A nanobody against a helical site on an SCP2 sterol-binding domain

A surface that mixes charged, polar and oily groups poses a problem for any binder, which must cover the hydrocarbon while replacing the water it strips from the rest. The site on this SCP2 sterol-binding domain-containing protein, from a Myxococcales bacterium, was such a surface, formed mostly by two helical stretches and a nearby strand and loop. All structures described here, and every gain, loss or lack of change in binding, were computed rather than measured.

Target sequence: MPDASTSFTRDIPERIAKNPARASLIGATFVFRITGEGGGTWTVALKDNAGVVPGEAEDADCTLTMTHDAWREISDHPGRAMHHFTSGVVQVTGNAMLAIKLPAIIG

Starting nanobody: QVQLQESGGGSVQAGGSLRLSCVASGSISSIVTMDWYRQAPGKQRELVAGIDSDGVTAYGDFVKGRFTISRDNAKNTVYLQMDSLKPEDTAVYYCAALVLNRSNELEVYWGHGTQVTVSS

Predicted structure:
């Protein structure tokens, strides 16, 4: 199962590259803070020039925070992603309506 | 604000069946998912089943096909059909709603719980 670095440097960029016009229609920028060993912070831009870069954009529309273990669980079972919000495993700040659209694009 | 009313709990013998219901009222158009969780004494609360507004379902690993979640959108009700019940299914079962509020923030509402007891 891919760790966070593989997810954000290979897998998500590949999914964006398969349909960049669809990814860009989200019209938003997301920060992912993956805490714990093996984690990191990445910015996923889903608008003009869609892509993923390391670090935290100051003008992100939505920030998602979770542990590396939680990221791996979501990656293994993407259908459970929304229920992790219910349990508090994934914390969201900013426009959470945008976060609920993410599994369709990057999951 | 969302209110959740559970019903259908009770006692059955192992191998039996129960059907739980959870009716949502209030600001129901804001609900993103409706889930069932359970908590046995001395255990952590765990996901049993969930369903989103598109009808996509998720189940805890322990369910192994014995339980089925369904939704009646006209009645704002989710059901949990519980078949082949085992004593280890004994727990308080909670309905939960994940809500996206007017400020685009996530909120969680919980029912009061309904007891399910399975005798060997």
């Amino acid at each position: 199962m891919p760790d966070a670095s593989t997810s954000f440097t290979r897998d998500i960029p590949e999914r964006i590259a398969k349909n960049p016009a669809r990814a860009s229609l989200i019209g938003a920028t997301f920060v992912f803070r993956i805490t714990g060993e093996g984690g990191g912070t990445w910015t996923v831009a889903l608008k003009d020039n869609a892509g993923v870069v390391p670090g935290e954009a100051e003008d992100a529309d939505c920030t998602l925070t979770m542990t590396h273990d939680a990221w791996r669980e979501i990656s293994d079972h993407p259908g459970r992603a929304m229920h992790h919000f219910t349990s508090g495993v994934v914390q969201v700040t900013g426009n959470a309506m945008l976060a609920i659209k993410l599994p369709a694009i990057i999951g | 604000q969302v209110q959740l009313q559970e019903s259908g709990g009770g006692s059955v013998q192992a191998g039996g069946s129960l059907r739980l219901s959870c009716v949502a009222s209030g600001s129901i158009s804001s609900i993103v998912t409706m889930d069932w969780y359970r908590q046995a004494p001395g255990k952590q609360r765990e996901l049993v089943a969930g369903i989103d507004s598109d009808g996509v379902t998720a189940y805890g690993d322990f369910v192994k096909g014995r339980f089925t979640i369904s939704r009646d959108n006209a009645k704002n009700t989710v059901y949990l059909q519980m078949d082949s019940l085992k004593p280890e299914d004994t727990a308080v079962y909670y309905c939960a709603a994940l809500v996206l509020n007017r400020s685009n923030e996530l909120e969680v509402y919980w029912g009061h719980g309904t007891q399910v007891t399975v005798s060997s």

Residues are numbered sequentially along each chain, not by an antibody scheme. In the starting model, the binder's CDR3 laid L98, L100 and L106 across the target's F85, V92, A96, M97 and I100. Binder D35 and Y37 hydrogen-bonded to target H83, and binder D61 formed a salt bridge with target R80. This design served as the first lead.

The first trial, L98I+N104D, was predicted to weaken binding greatly. Binder L98 had rested on target F85, while N104 had hydrogen-bonded to target N95 and, through its main chain, to target A96. The variant could not be placed reliably, so its contacts were unknown. Either the altered branching or the new charge may have been responsible.

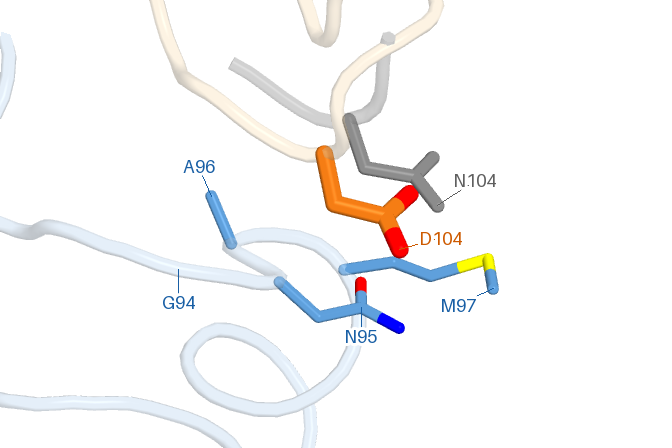
N104D beside target G94, N95, A96 and M97, overlaid on the earlier pose, with the old side chain gray, the new one orange and target residues blue. Throughout, dashed lines are the polar contacts of just the one model drawn; a bond that most other predictions lack is treated as absent in the text.

With T33V+L98Y+L100M, predicted affinity decreased. Binder T33 in CDR1 had lain against target M82 and H83, and the two leucines had covered target F85, A96, M97 and I100. No dependable binding mode emerged. Crowding by the larger tyrosine was one possible cause.

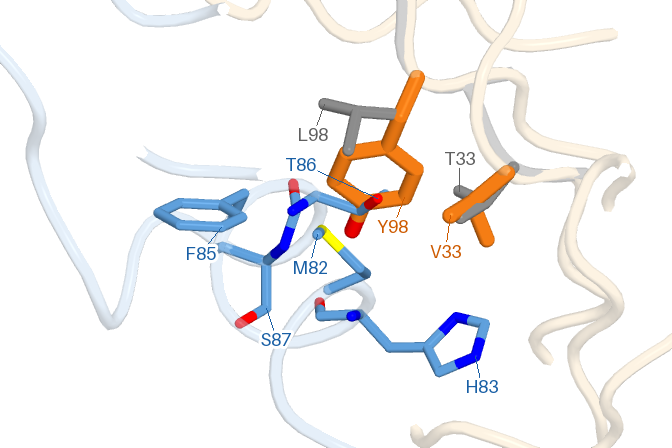
T33V+L98Y overlaid on the earlier pose, near target M82, H83, F85 and T86.

N104M+L106Y was predicted to be strongly deleterious. Methionine removed the amide that had bonded to target N95, and tyrosine brought a hydroxyl to a position facing the nonpolar target residues F85, V92 and A96. Burying that hydroxyl could have been costly, although the new geometry was too uncertain to tell.

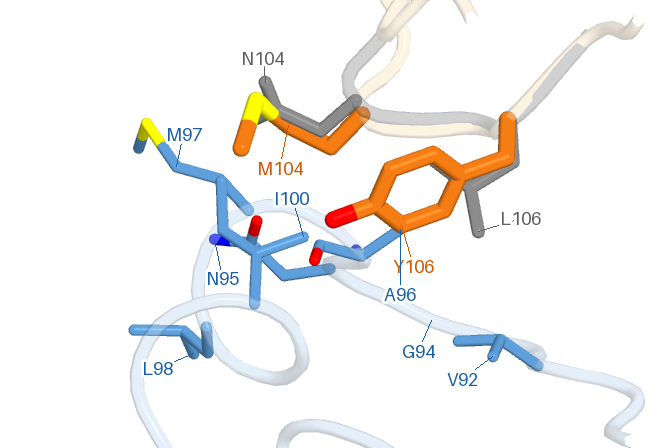
N104M+L106Y superimposed on the earlier pose, with target V92, N95, A96, M97 and I100.

The single substitution L106A was predicted to bind far more weakly, and the model no longer settled on an orientation. A methyl group could hardly span target F85, V92 and A96 as leucine had, which suggested that hydrophobic bulk here helped anchor CDR3.

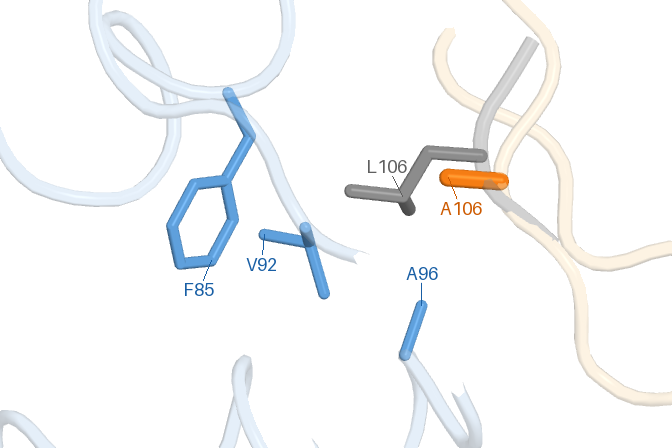
L106A with target F85, V92 and A96.

For G50N+N104L, predicted binding was much weaker. Binder G50 in CDR2 had only grazed target H83, and asparagine added a side chain there, while leucine at 104 could not reproduce the side-chain hydrogen bond to target N95. Without a credible complex, the two effects could not be separated.

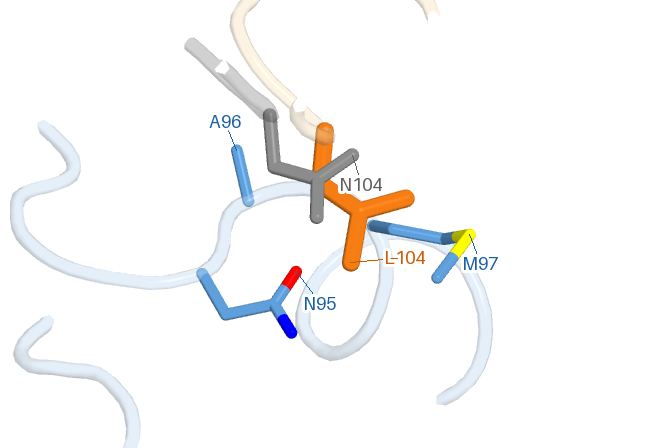
N104L overlaid on the earlier pose, beside target N95, A96 and M97.

I51A was predicted to be neutral. This CDR2 residue made only glancing contact with target H83 before and after, so its side chain apparently contributed little. The starting design remained the current lead.

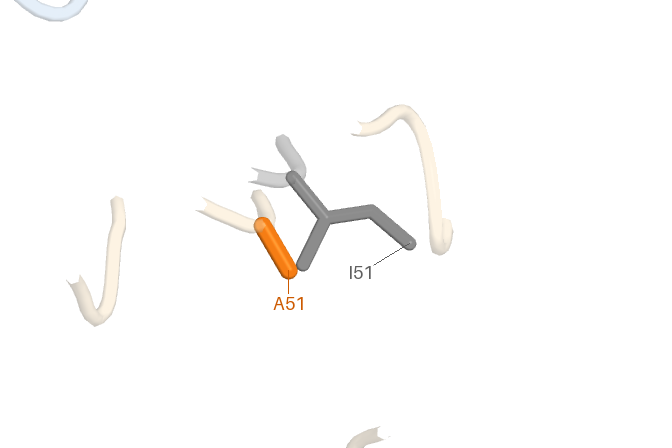
I51A, with no target residue near enough to be drawn.

G50D+A58S+L100I left predicted affinity essentially unchanged. Isoleucine kept the leucine's contacts with target A96, M97 and I100, and binder D50 remained at the margin of target H83. Serine at 58 gave up alanine's packing against target R80 and merely brushed G79. Binder T33 and D35 lost their hold on H83, but D35 gained a hydrogen bond to target T86, perhaps in compensation. These substitutions were not retained.

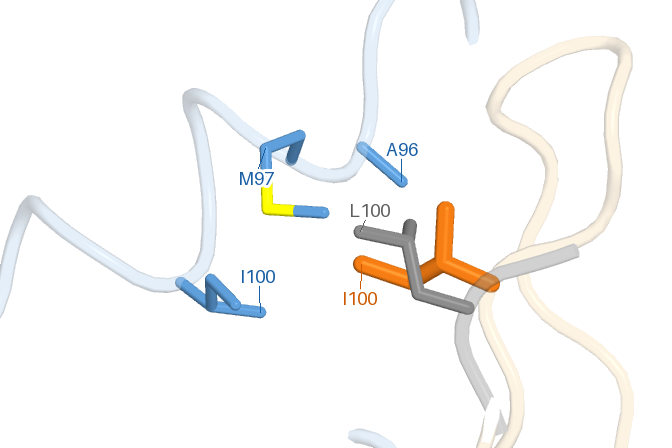
Binder L100I with target A96, M97 and I100.

Y59E+N104K+L106I was predicted to weaken binding. Binder Y59 in CDR2 had bonded to target R80 through its backbone, which glutamate could in principle also do. The other changes replaced the amide beside target N95 and reshaped the side chain against target F85, V92 and A96. The variant's placement was uncertain, leaving the cause unresolved.

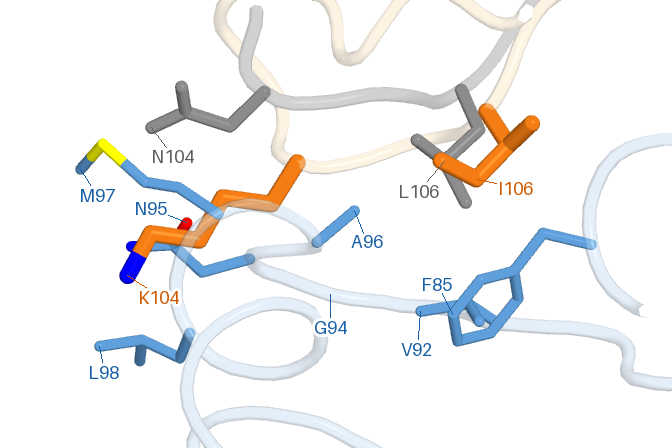
N104K+L106I laid over the earlier pose, with target F85, V92, N95, A96 and M97.

With E105K, predicted affinity increased. The glutamate in CDR3 had scarcely reached target A96, whereas lysine hydrogen-bonded to the backbone of target G94 in the loop. An ammonium group can donate to a carbonyl oxygen and a carboxylate cannot, which plausibly explained the gain. This variant became the current lead.

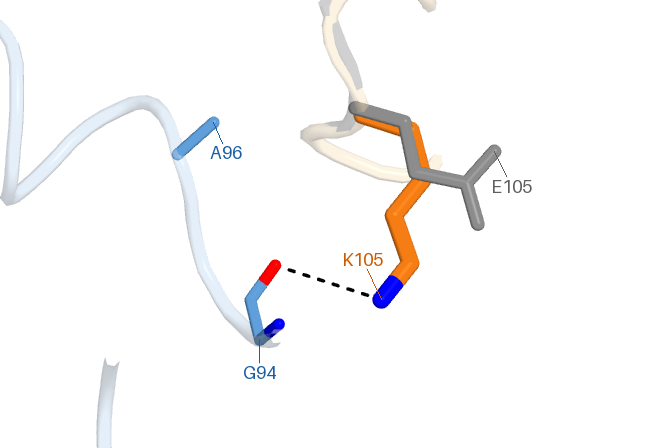
E105K with target G94 and A96.

T33A+V108S was predicted to be beneficial. Serine in CDR3 preserved valine's packing on target T86 and added a hydrogen bond to its backbone, while alanine largely withdrew from target M82 and H83. Binder D35 gained packing and a hydrogen bond with T86, binder L98 reached M82, and binder Y37 lost its packing on T86. The smaller residues may have let their neighbours settle closer, but neither was tested alone. Both were carried forward with E105K.

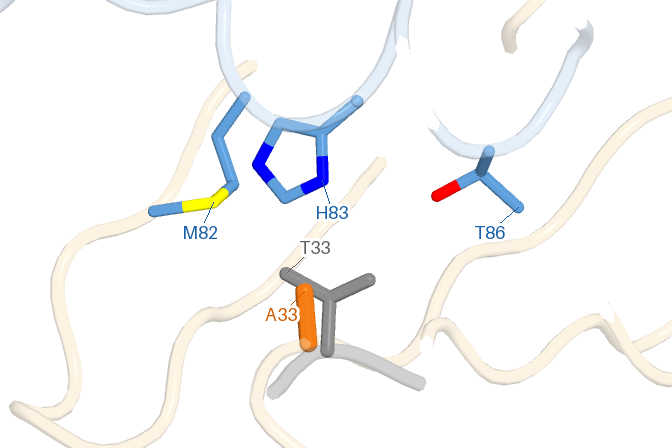
T33A with target M82, H83 and T86.

Predicted affinity fell sharply with G50D+Y59L+A96V. The binder's own A96, at the base of CDR3, had lain just within reach of target T86, as G50 had of H83, and Y59 had supplied the backbone bond to target R80. No reliable complex was obtained. Since G50D had been tolerated in an earlier combination, suspicion fell more on the loss of the tyrosine ring or the added bulk at 96.

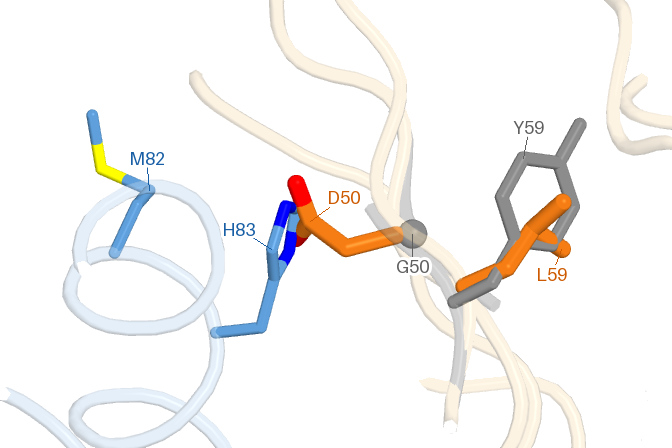
G50D+Y59L overlaid on the earlier pose, near target M82 and H83.

The D35W+G50Y+L106M variant was predicted to bind much more weakly. Binder D35 in CDR1 had hydrogen-bonded to both target H83 and T86. Two large rings near H83 probably disrupted this polar cluster, and flexible methionine may have fitted target F85, V92 and A96 less well, but the new contacts could not be established.

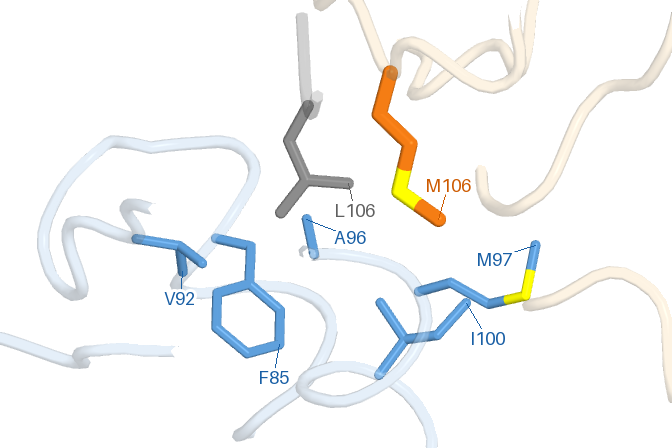
L106M superimposed on the earlier pose, with target F85, V92, A96, M97 and I100.

D52T+V56D+L106F was predicted to strengthen binding greatly. Phenylalanine retained the leucine's contacts with target F85, V92 and A96 and extended to target I100, presumably filling the patch more completely without tyrosine's hydroxyl. In CDR2, D52 had only skimmed target H83, whereas threonine packed against target M82, a suitable partner for its methyl group. Position 56 made no persistent contact in either form, and binder N104 lost its hydrogen bond to target N95. The credit could not be divided, and all three substitutions entered the current lead.

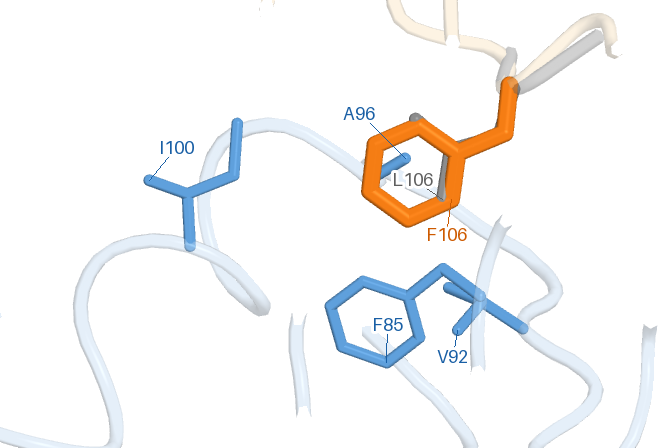
L106F with target F85, V92, A96 and I100.

K105Y+F106V was predicted to be highly deleterious. It removed both the ammonium group bonded to target G94 and the ring covering target F85, V92, A96 and I100. No trustworthy arrangement remained to inspect, but the result agreed with L106A in suggesting that small residues left this patch underfilled.

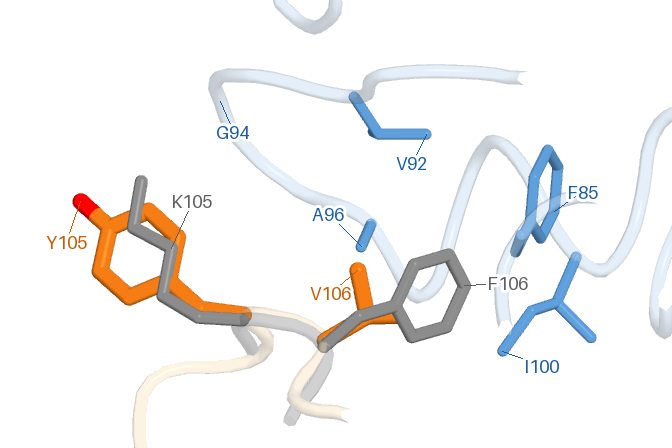
K105Y+F106V with target F85, V92, G94, A96 and I100.

D35T alone caused a large decrease in predicted affinity. Aspartate had bridged target H83 and T86, and the threonine variant lacked a well-defined binding mode. A branched, neutral side chain with a single hydroxyl probably could not stand in for the carboxylate.

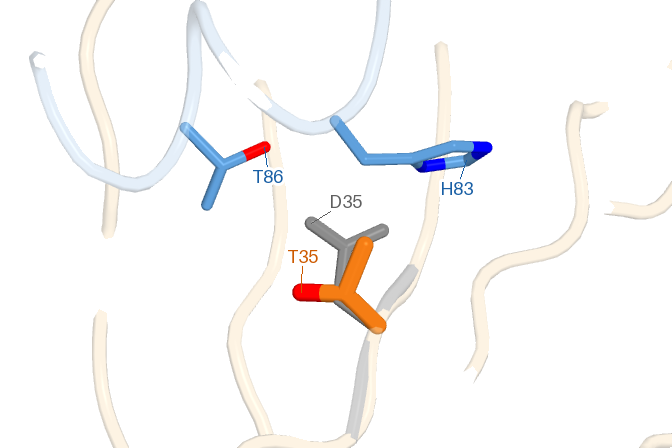
D35T laid over the earlier pose, with target H83 and T86.

With A33V+S108T, predicted binding was far weaker. Valine restored packing against target M82 and H83, and threonine kept serine's interactions with target T86. Elsewhere, however, binder A58, L98 and N104 lost their packing on target R80, M82 and M97, respectively. The extra bulk may have propped the surfaces apart, so that a local contact came at the expense of the wider fit.

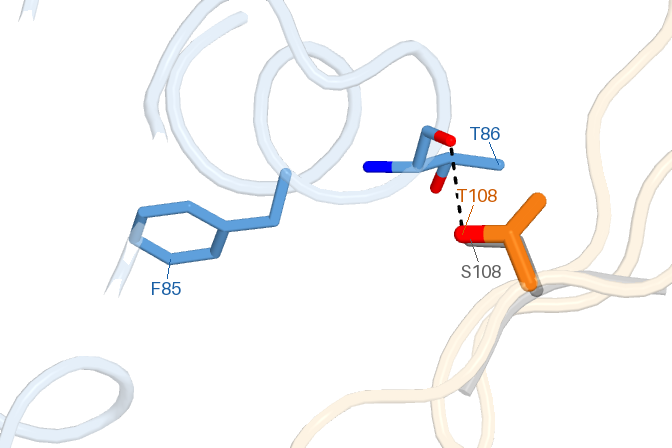
S108T with target F85 and T86.

The best design overall was therefore T33A+D52T+V56D+E105K+L106F+V108S. It had a confidently modelled interface and was predicted to bind far more tightly than the starting nanobody.

Final sequence: QVQLQESGGGSVQAGGSLRLSCVASGSISSIVAMDWYRQAPGKQRELVAGITSDGDTAYGDFVKGRFTISRDNAKNTVYLQMDSLKPEDTAVYYCAALVLNRSNKFESYWGHGTQVTVSS

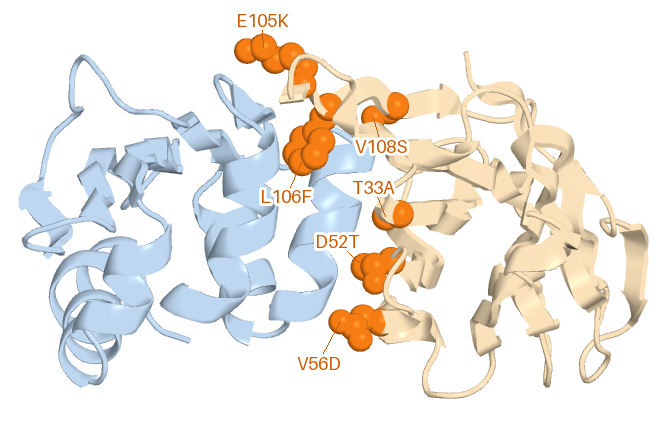
The whole final complex, with the target pale blue, the binder pale orange and side chains that differ from the start shown as orange spheres.

The predictions favored a binder that covered the target's hydrophobic patch at F85, V92, A96 and I100 with a large nonpolar residue at 106, phenylalanine in the best design. Leucine at binder position 98 and leucine or isoleucine at 100 continued that cover, and binder T52 met target M82. Around these contacts, the favored polar groups were aspartate at 35 for target H83 and T86, lysine at 105 for the target G94 backbone, and serine at 108 for the target T86 backbone. Binder Y37 and D61 kept their bonds to target H83 and R80 but were never varied.

The clearest things to avoid were a small side chain at 106 and loss of the carboxylate at 35. The predictions also disfavored enlarging binder positions 33 and 108 together, and every replacement of N104, although that residue was only ever changed alongside others.